Substitutions in an antibody Fv against an IrrE N-terminal-like domain

The target was the IrrE N-terminal-like domain-containing protein from Clostridiaceae.

Target sequence: MFIEEYIQRKVKRLIKKAGTSNPEGIIKTRLKSADFKYVPLCKNINGYYIYISGKKKIIRVNSELKGAEKQFVVLHETGHCILDHRGIILLDRSNSISKLKEEYDADLFAACSFKIYNNINKFNLNNICMPEYIRSLVNKFL

Starting heavy and light chains, each numbered sequentially: VH: EVQLVQSGAEVKKPGSSVKVSCKASGYTSFLPIHHWVRQAPGQSLEWIGYIVNIVNLIDYNQKFKNRATLTVDNPTNTAYMELSSLRSEDTAFYYCVNEFSQLDYWGQGTLVTVSS VL: DIQLTQSPSTLSASVGDRVTITCRASESDTESYADQMTWFQQKPGKAPKLLMYAGDNLASGVPSRFSGSGSGTEFTLTISSLQPDDFATYYCQQDYSPPFSFGQGTKVEVK

A model of the two together, with the target as the first chain:
Amino acid sequence: MFIEEYIQRKVKRLIKKAGTSNPEGIIKTRLKSADFKYVPLCKNINGYYIYISGKKKIIRVNSELKGAEKQFVVLHETGHCILDHRGIILLDRSNSISKLKEEYDADLFAACSFKIYNNINKFNLNNICMPEYIRSLVNKFL
Amino acid sequence: EVQLVQSGAEVKKPGSSVKVSCKASGYTSFLPIHHWVRQAPGQSLEWIGYIVNIVNLIDYNQKFKNRATLTVDNPTNTAYMELSSLRSEDTAFYYCVNEFSQLDYWGQGTLVTVSS
Amino acid sequence: DIQLTQSPSTLSASVGDRVTITCRASESDTESYADQMTWFQQKPGKAPKLLMYAGDNLASGVPSRFSGSGSGTEFTLTISSLQPDDFATYYCQQDYSPPFSFGQGTKVEVK
């Protein structure tokens, strides 16, 4: 099974159980173990995820993020939680497309979820304003 | 490879405080969670708390919450655990532990003896 | 708080023996306990050493004679053929919910 198909199934089940595709709605309804907040962060840091324990994860998203990038970063950090990633995932530089497996899988999770929330399909993909790295990842699910 | 070197053994009187240091050496691109764990002689391990130094996030075992203080000095890459209002039952080896994905790296331990 | 109870407390064994240590958690509030058990080895005068994590994953440099298993609230550490280096005290630890508790230990000693 390809990783994209696995992630797509995870995302669809999550959204069905949550009753919403809204990024913050998913966290509030399905991620009881996640302590989620928007916080001021350094300019090139979009967010971070910390696995504390099975019962407690920490998600922080840069409060200066807007629009599509904000939605994507929230979903990226949600992906770490859903995919049971561990450790501290915090980089000094802003993310684009990650070379680390856990970061790439979280990007795929975010892209799939972002696609659903924004009603993106193969006919409107190129007509919606978004960063190119997000468009590239979303395309993997069309 | 990370090495954790702790400060030397201490003998303290009841009611006083102790501050144990833990200096990390070696280099890694990964950020640790700094844990502290103690072990009374001949007894099991007991978790004290953690600190995530990059974001100064701290949590304590409720047993120690009002007596323990965890800090990190970033310039010296040194973690500290201070325990106040010492009692005889605080006599133990105190370990610093760096977690990267698990409790991977342990200091050598610092014996703190609390006696009158 | 989650209490961990190890059995036996002390185990006398000879080199070559198969050794099994059990750790039982006091709470069974999720299936996720299967991925939450960690094992440490400690020799006298030394700090504990990470042996196994997430139930059955060996830490770096740990020999393959060590294995873990478990489900629900009961977990085991097995040494398939005891070696002289394996005489030590073993602790389980849960990382599901703070405070991160440890078992009381199992001392494996020379018969």

Nothing here was measured; every structure and outcome was a computed prediction.

1. The first variant changed F to Y at heavy position 100 and Y to L at light position 96. Heavy F100 had grazed target G87 and I88, while light Y96 had packed against target G54 and K55 and made backbone hydrogen bonds to S53, G54 and K55. Computed binding went down relative to the starting design, which remained the reference. No reliable pose emerged to explain why.

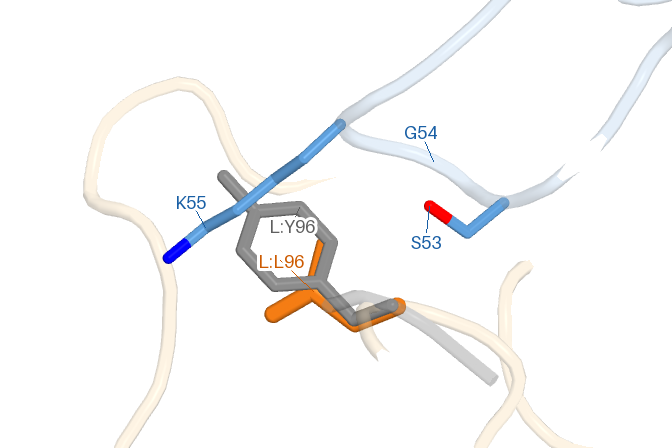
Light Y to L at position 96 near target S53, G54 and K55, with the old side chain gray, the new one orange and target residues blue. Each close-up shows one of several predicted models, with close polar atoms joined by dashes; some don't hold up in repeat predictions, and the text doesn't count them.

2. Heavy position 31, which lay against target I88 and L90, went from L to I, and light position 96, on target G54 and K55, from Y to N. The pair was predicted to be neutral and was not kept. Heavy I31 still packed against target L90, and light N96 preserved the backbone hydrogen bonds, suggesting that they needed no aromatic ring.

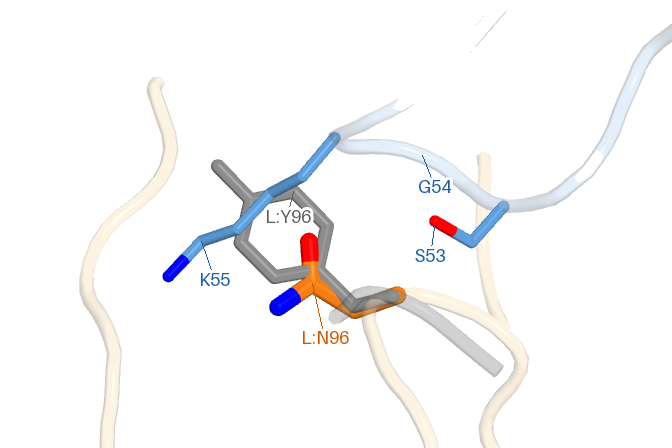
Light Y to N at position 96, with target S53, G54 and K55.

3. I to V at heavy position 33 and F to L at light position 100 shrank side chains resting on target I88 and S53, respectively. This variant was expected to be a much weaker binder. It could not be placed confidently, so lost packing was only a possible cause.

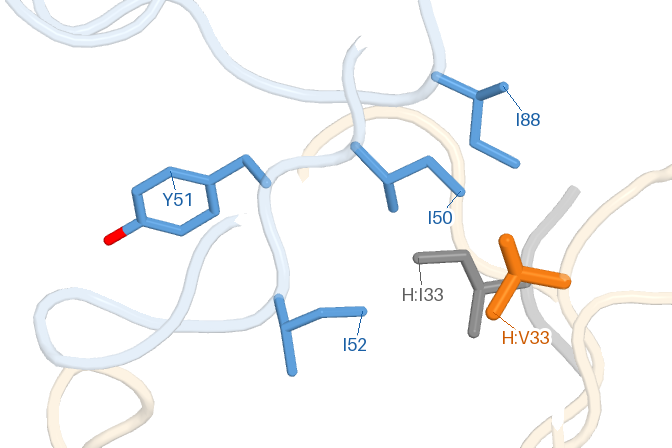
Heavy I to V at position 33, laid onto the reference pose, with target I50, Y51, I52 and I88.

4. This variant combined I to W at heavy position 33, Y to S at light position 96 and F to E at light position 100. The heavy residue had touched target I88, and the light residues target S53 to K55. Computed binding fell sharply, with no dependable pose. Crowding by tryptophan or a poorly placed charge may have contributed.

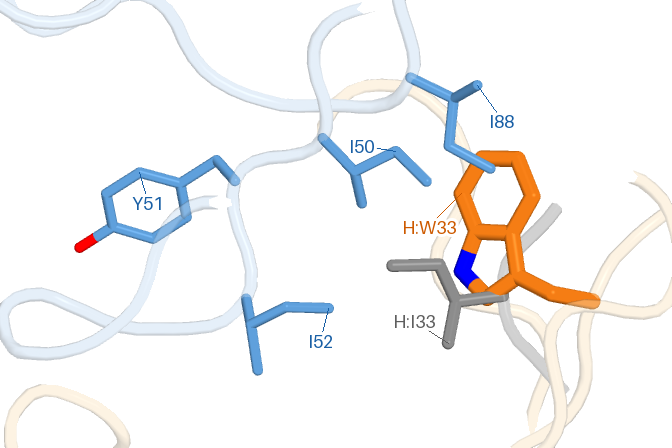
Heavy I to W at position 33, overlaid on the reference pose, with target I50, Y51, I52 and I88.

5. The heavy chain received Y to K at position 50, I to L at position 54 and D to Y at position 59. Heavy Y50 had packed against target I52, heavy I54 had brushed target L90, and heavy D59 had lacked a steady partner. Predicted binding hardly moved, and the reference stood. Heavy K50 hydrogen-bonded to the backbone of target I52, heavy Y59 packed against that residue, and heavy L54 reached target Y48 and I88. Losing the hydrogen bond from light D35 to target R86 may have offset these gains.

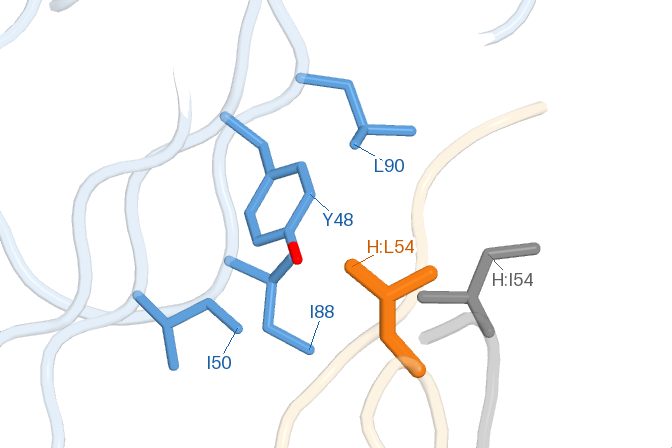
Heavy I to L at position 54, with target Y48, I50, I88 and L90.

6. Next came heavy L to Q at position 31, Y to F at position 50 and V to P at position 52. The old residues had met target I88 and L90, I52, and, faintly, I50 and I88, respectively. The set was predicted to be strongly deleterious. No trustworthy pose resulted, though proline might have distorted the loop, and polar glutamine might have suited its hydrophobic neighbours poorly.

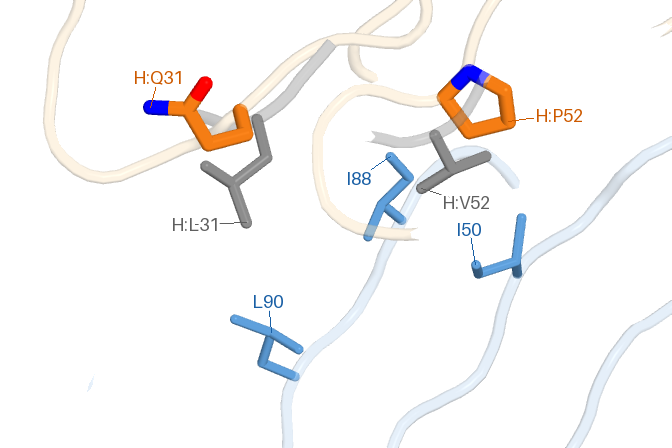
Heavy L to Q at position 31 and V to P at position 52, with target I50, I88 and L90.

7. I to L at heavy position 54 was paired with N to K at light position 57. The isoleucine had skimmed target L90, and the asparagine had made no lasting contact. Computed binding went up, and this variant became the reference. Heavy L54 packed against target Y48 and light K57 against target D84, while heavy V55 gained target I50 and light Y53 gained target R86. Leucine's branching may have fitted the hydrophobic strand, and lysine plausibly suited the acidic loop, but neither was tested alone.

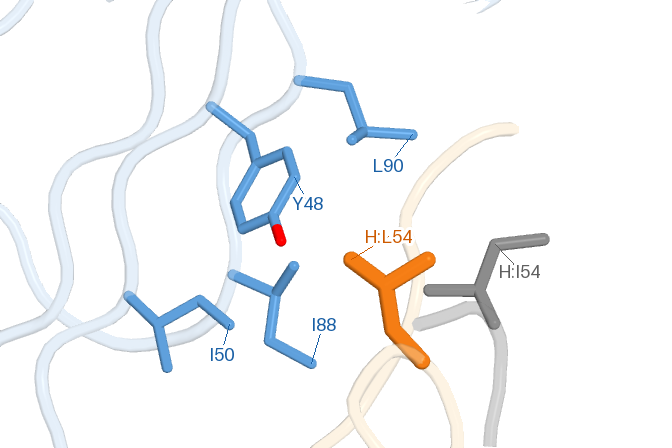
Heavy I to L at position 54, beside target Y48, I50, I88 and L90.

8. The substitutions were E to W at heavy position 99, loosely touching target R86 and G87, and S to D at light position 97, loosely touching target S53 and K55. A weaker binder was expected. Light D97 formed a salt bridge with target K55, but heavy W99 only grazed target G87, and light Y53 lost its packing on target R86. The tryptophan perhaps added bulk while removing a useful negative charge near that arginine.

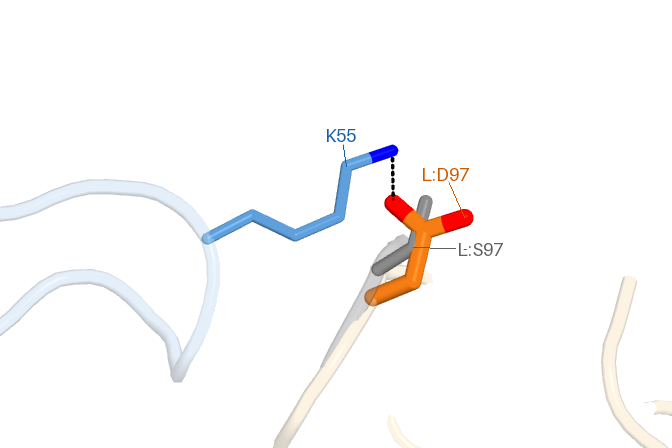
Light S to D at position 97, with target K55.

9. S to N at heavy position 101 accompanied Q to E at light position 36. The serine had hydrogen-bonded to target E102, and the glutamine had brushed target Y51, G54 and R86. Together they were predicted to be deleterious. Heavy N101 now lay against target I89 and light E36 against target G54. Loss of the serine's bond, and of light-chain packing on target D84 and R86, probably outweighed this.

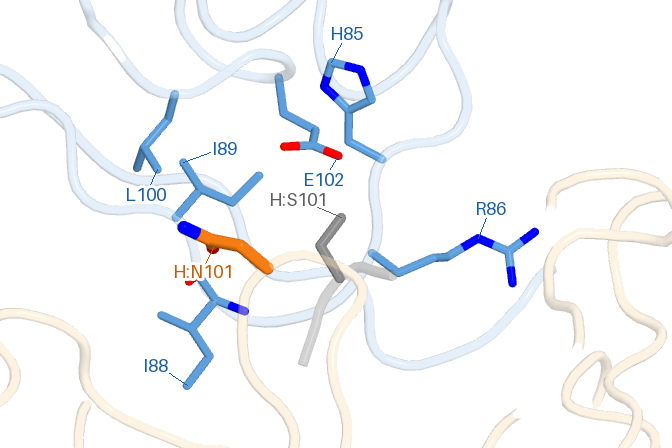
Heavy S to N at position 101, with target residues including I89 and E102.

10. This variant repeated S to N at heavy position 101 and Q to E at light position 36, adding F to V at heavy position 100, which had just reached target R86. Computed binding dropped far below the reference. Heavy V100 found no stable partner, and packing on target Y48, I50 and D84 was lost. Comparison with the previous variant suggested that the phenylalanine mattered despite its slight contact, perhaps by supporting its loop.

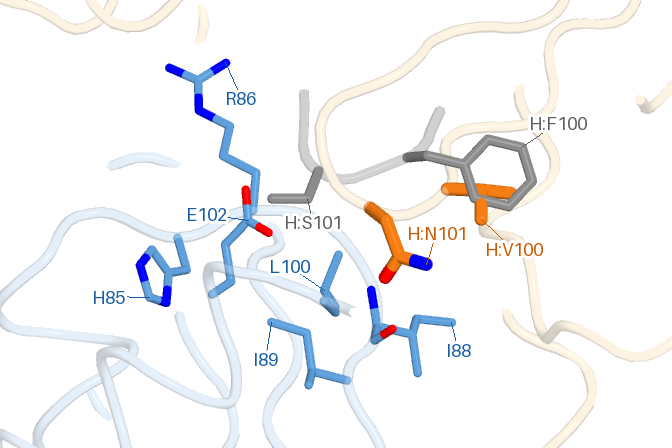
Heavy S to N at position 101 and F to V at position 100, with target residues including R86, I88 and E102.

11. The light chain took D to E at position 35, Y to H at position 96 and P to K at position 98. Light D35 had sat near target D84 and bonded through its backbone to target R86, light Y96 had held target S53 to K55, and light P98 had grazed target S53. The prediction was neutral, leaving the reference unchanged. The backbone hydrogen bonds survived, and light E35 still faced the like charge of target D84, which may explain why little changed.

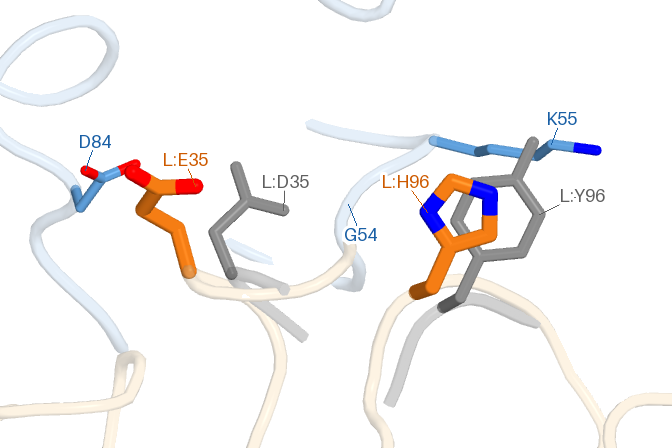
Light Y to H at position 96 and D to E at position 35, with target G54, K55 and D84.

12. L to Y at heavy position 31, by now only skimming target I88 and L90, came with D to L at light position 95, which had hydrogen-bonded to target Y51 and G54. The result was expected to bind much more weakly. Heavy Y31 packed against both its neighbours, but light L95 kept only the backbone bond to target G54, and light-chain packing on target D84 and R86 disappeared. Removing the carboxylate from this polar site was the likelier cause.

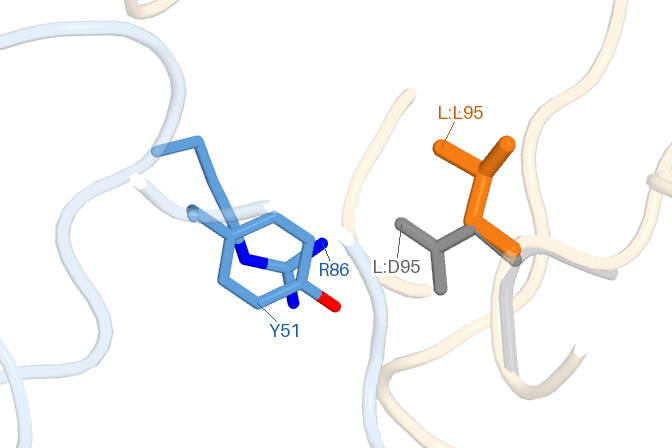
Light D to L at position 95, with target Y51 and R86.

13. Heavy V to M at position 55 and L to K at position 57 replaced a valine resting on target Y48 and I50 and a leucine resting on target I52. Predicted binding declined steeply. The pose was too uncertain to interpret, although extra length or charge could have disrupted this hydrophobic patch.

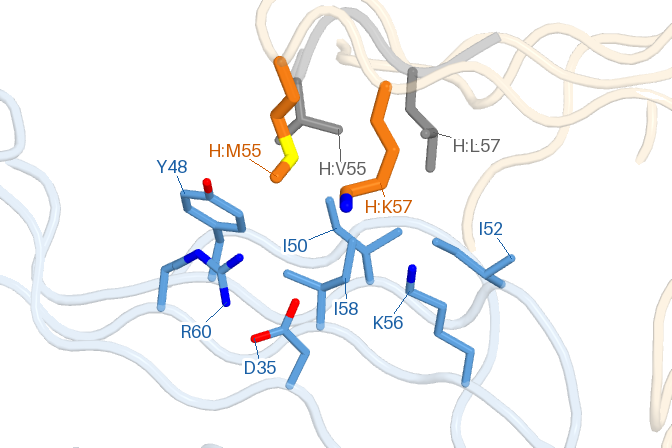
Heavy V to M at position 55 and L to K at position 57, with target residues including Y48, I50 and I52.

14. The heavy chain changed from L to F at position 31 and from V to A at position 52. The leucine had lightly touched target I88 and L90, and the valine target I50, I52 and I88. Computed binding went down. Heavy F31 gained no firmer contact and heavy A52 had no steady one, so even the valine's marginal packing may have been useful.

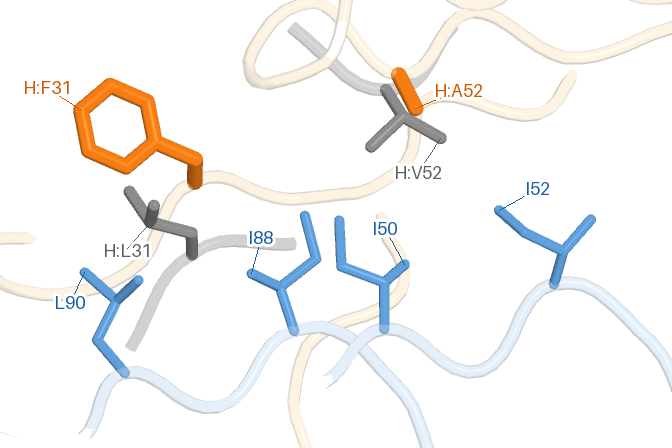
Heavy L to F at position 31 and V to A at position 52, with target I50, I52, I88 and L90.

15. This variant carried heavy L to Y at position 31, S to N at position 101 and Q to S at position 102. The leucine had grazed target I88 and L90, while the serine had hydrogen-bonded to target E102 and the glutamine had brushed it. The combination was predicted to be beneficial and became the reference. Heavy Y31 packed against target L90. Heavy N101 and S102 made backbone-to-backbone hydrogen bonds with target I88 and R86, respectively, and light K57 gained a salt bridge to target D84. The first two substitutions had appeared in poorer variants, so the smaller heavy S102 may have permitted this pairing, though it was never isolated.

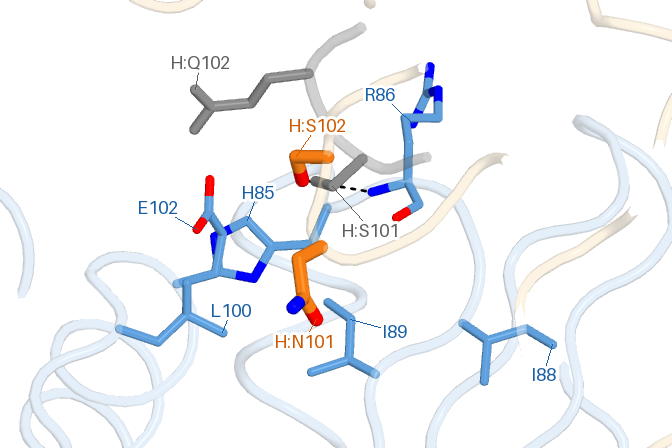
Heavy S to N at position 101 and Q to S at position 102, with target residues including R86, I88, L100 and E102.

16. T to S at heavy position 28 and E to W at heavy position 99 joined Q to E at light position 36. The threonine had lacked steady contact, the glutamate had packed against target G87, and the glutamine had skimmed target Y51, G54 and R86. A far weaker binder was expected. Light E36 gained a hydrogen bond to target Y51 and a salt bridge to R86, but heavy N101 lost its backbone bond to target I88, heavy I33 its packing on target I52, and heavy L54 its packing on target Y48. The bulky tryptophan may have displaced the heavy loops.

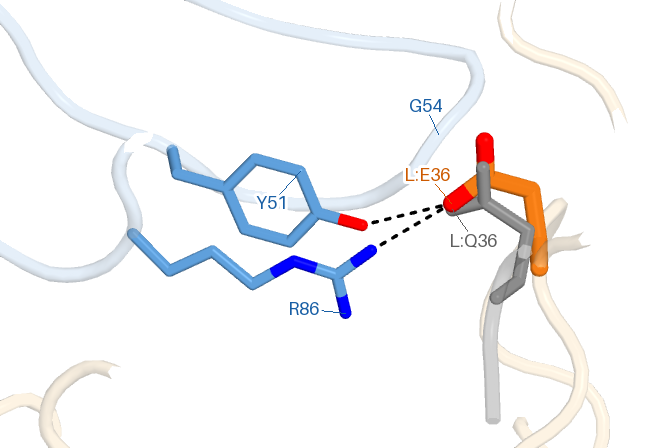
Light Q to E at position 36, with target Y51, G54 and R86.

The best design overall was variant 15: VH: EVQLVQSGAEVKKPGSSVKVSCKASGYTSFYPIHHWVRQAPGQSLEWIGYIVNLVNLIDYNQKFKNRATLTVDNPTNTAYMELSSLRSEDTAFYYCVNEFNSLDYWGQGTLVTVSS VL: DIQLTQSPSTLSASVGDRVTITCRASESDTESYADQMTWFQQKPGKAPKLLMYAGDKLASGVPSRFSGSGSGTEFTLTISSLQPDDFATYYCQQDYSPPFSFGQGTKVEVK

It carried heavy Y31, L54, N101 and S102 and light K57. Its predicted binding was far better than that of the start, and its modelled interface was moderately confident.

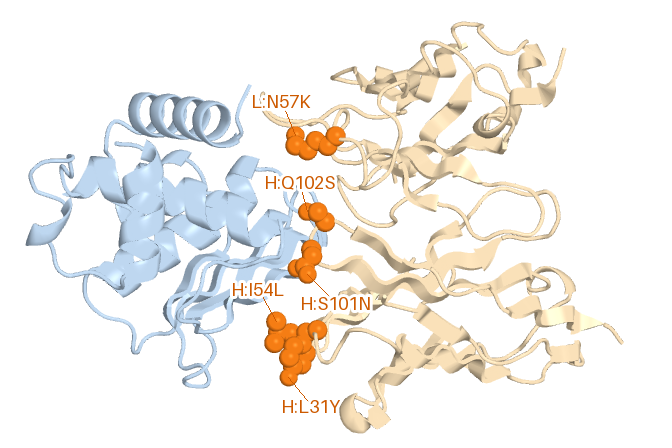
The final complex, with the target pale blue, the binder pale orange and side chains differing from the start as orange spheres.

The predictions favored hydrophobic or aromatic side chains at heavy positions 31, 33, 50, 54 and 55, covering target Y48, I50, I52, I88 and L90. They also favored backbone pairing, from small polar heavy N101 and S102 to target I88 and R86, and from light positions 95 and 96 to target G54 and K55. Light position 96 accepted Y, N or H. Complementary charges completed the site, with light K57 facing target D84 and light D95 engaging target Y51 and R86.

The predictions disfavored variants with tryptophan at heavy 99, glutamate at light 36 or leucine at light 95, as well as those replacing heavy I33, V52, V55, L57 or F100, or light F100. Because these substitutions came in groups, each individual warning remained an inference.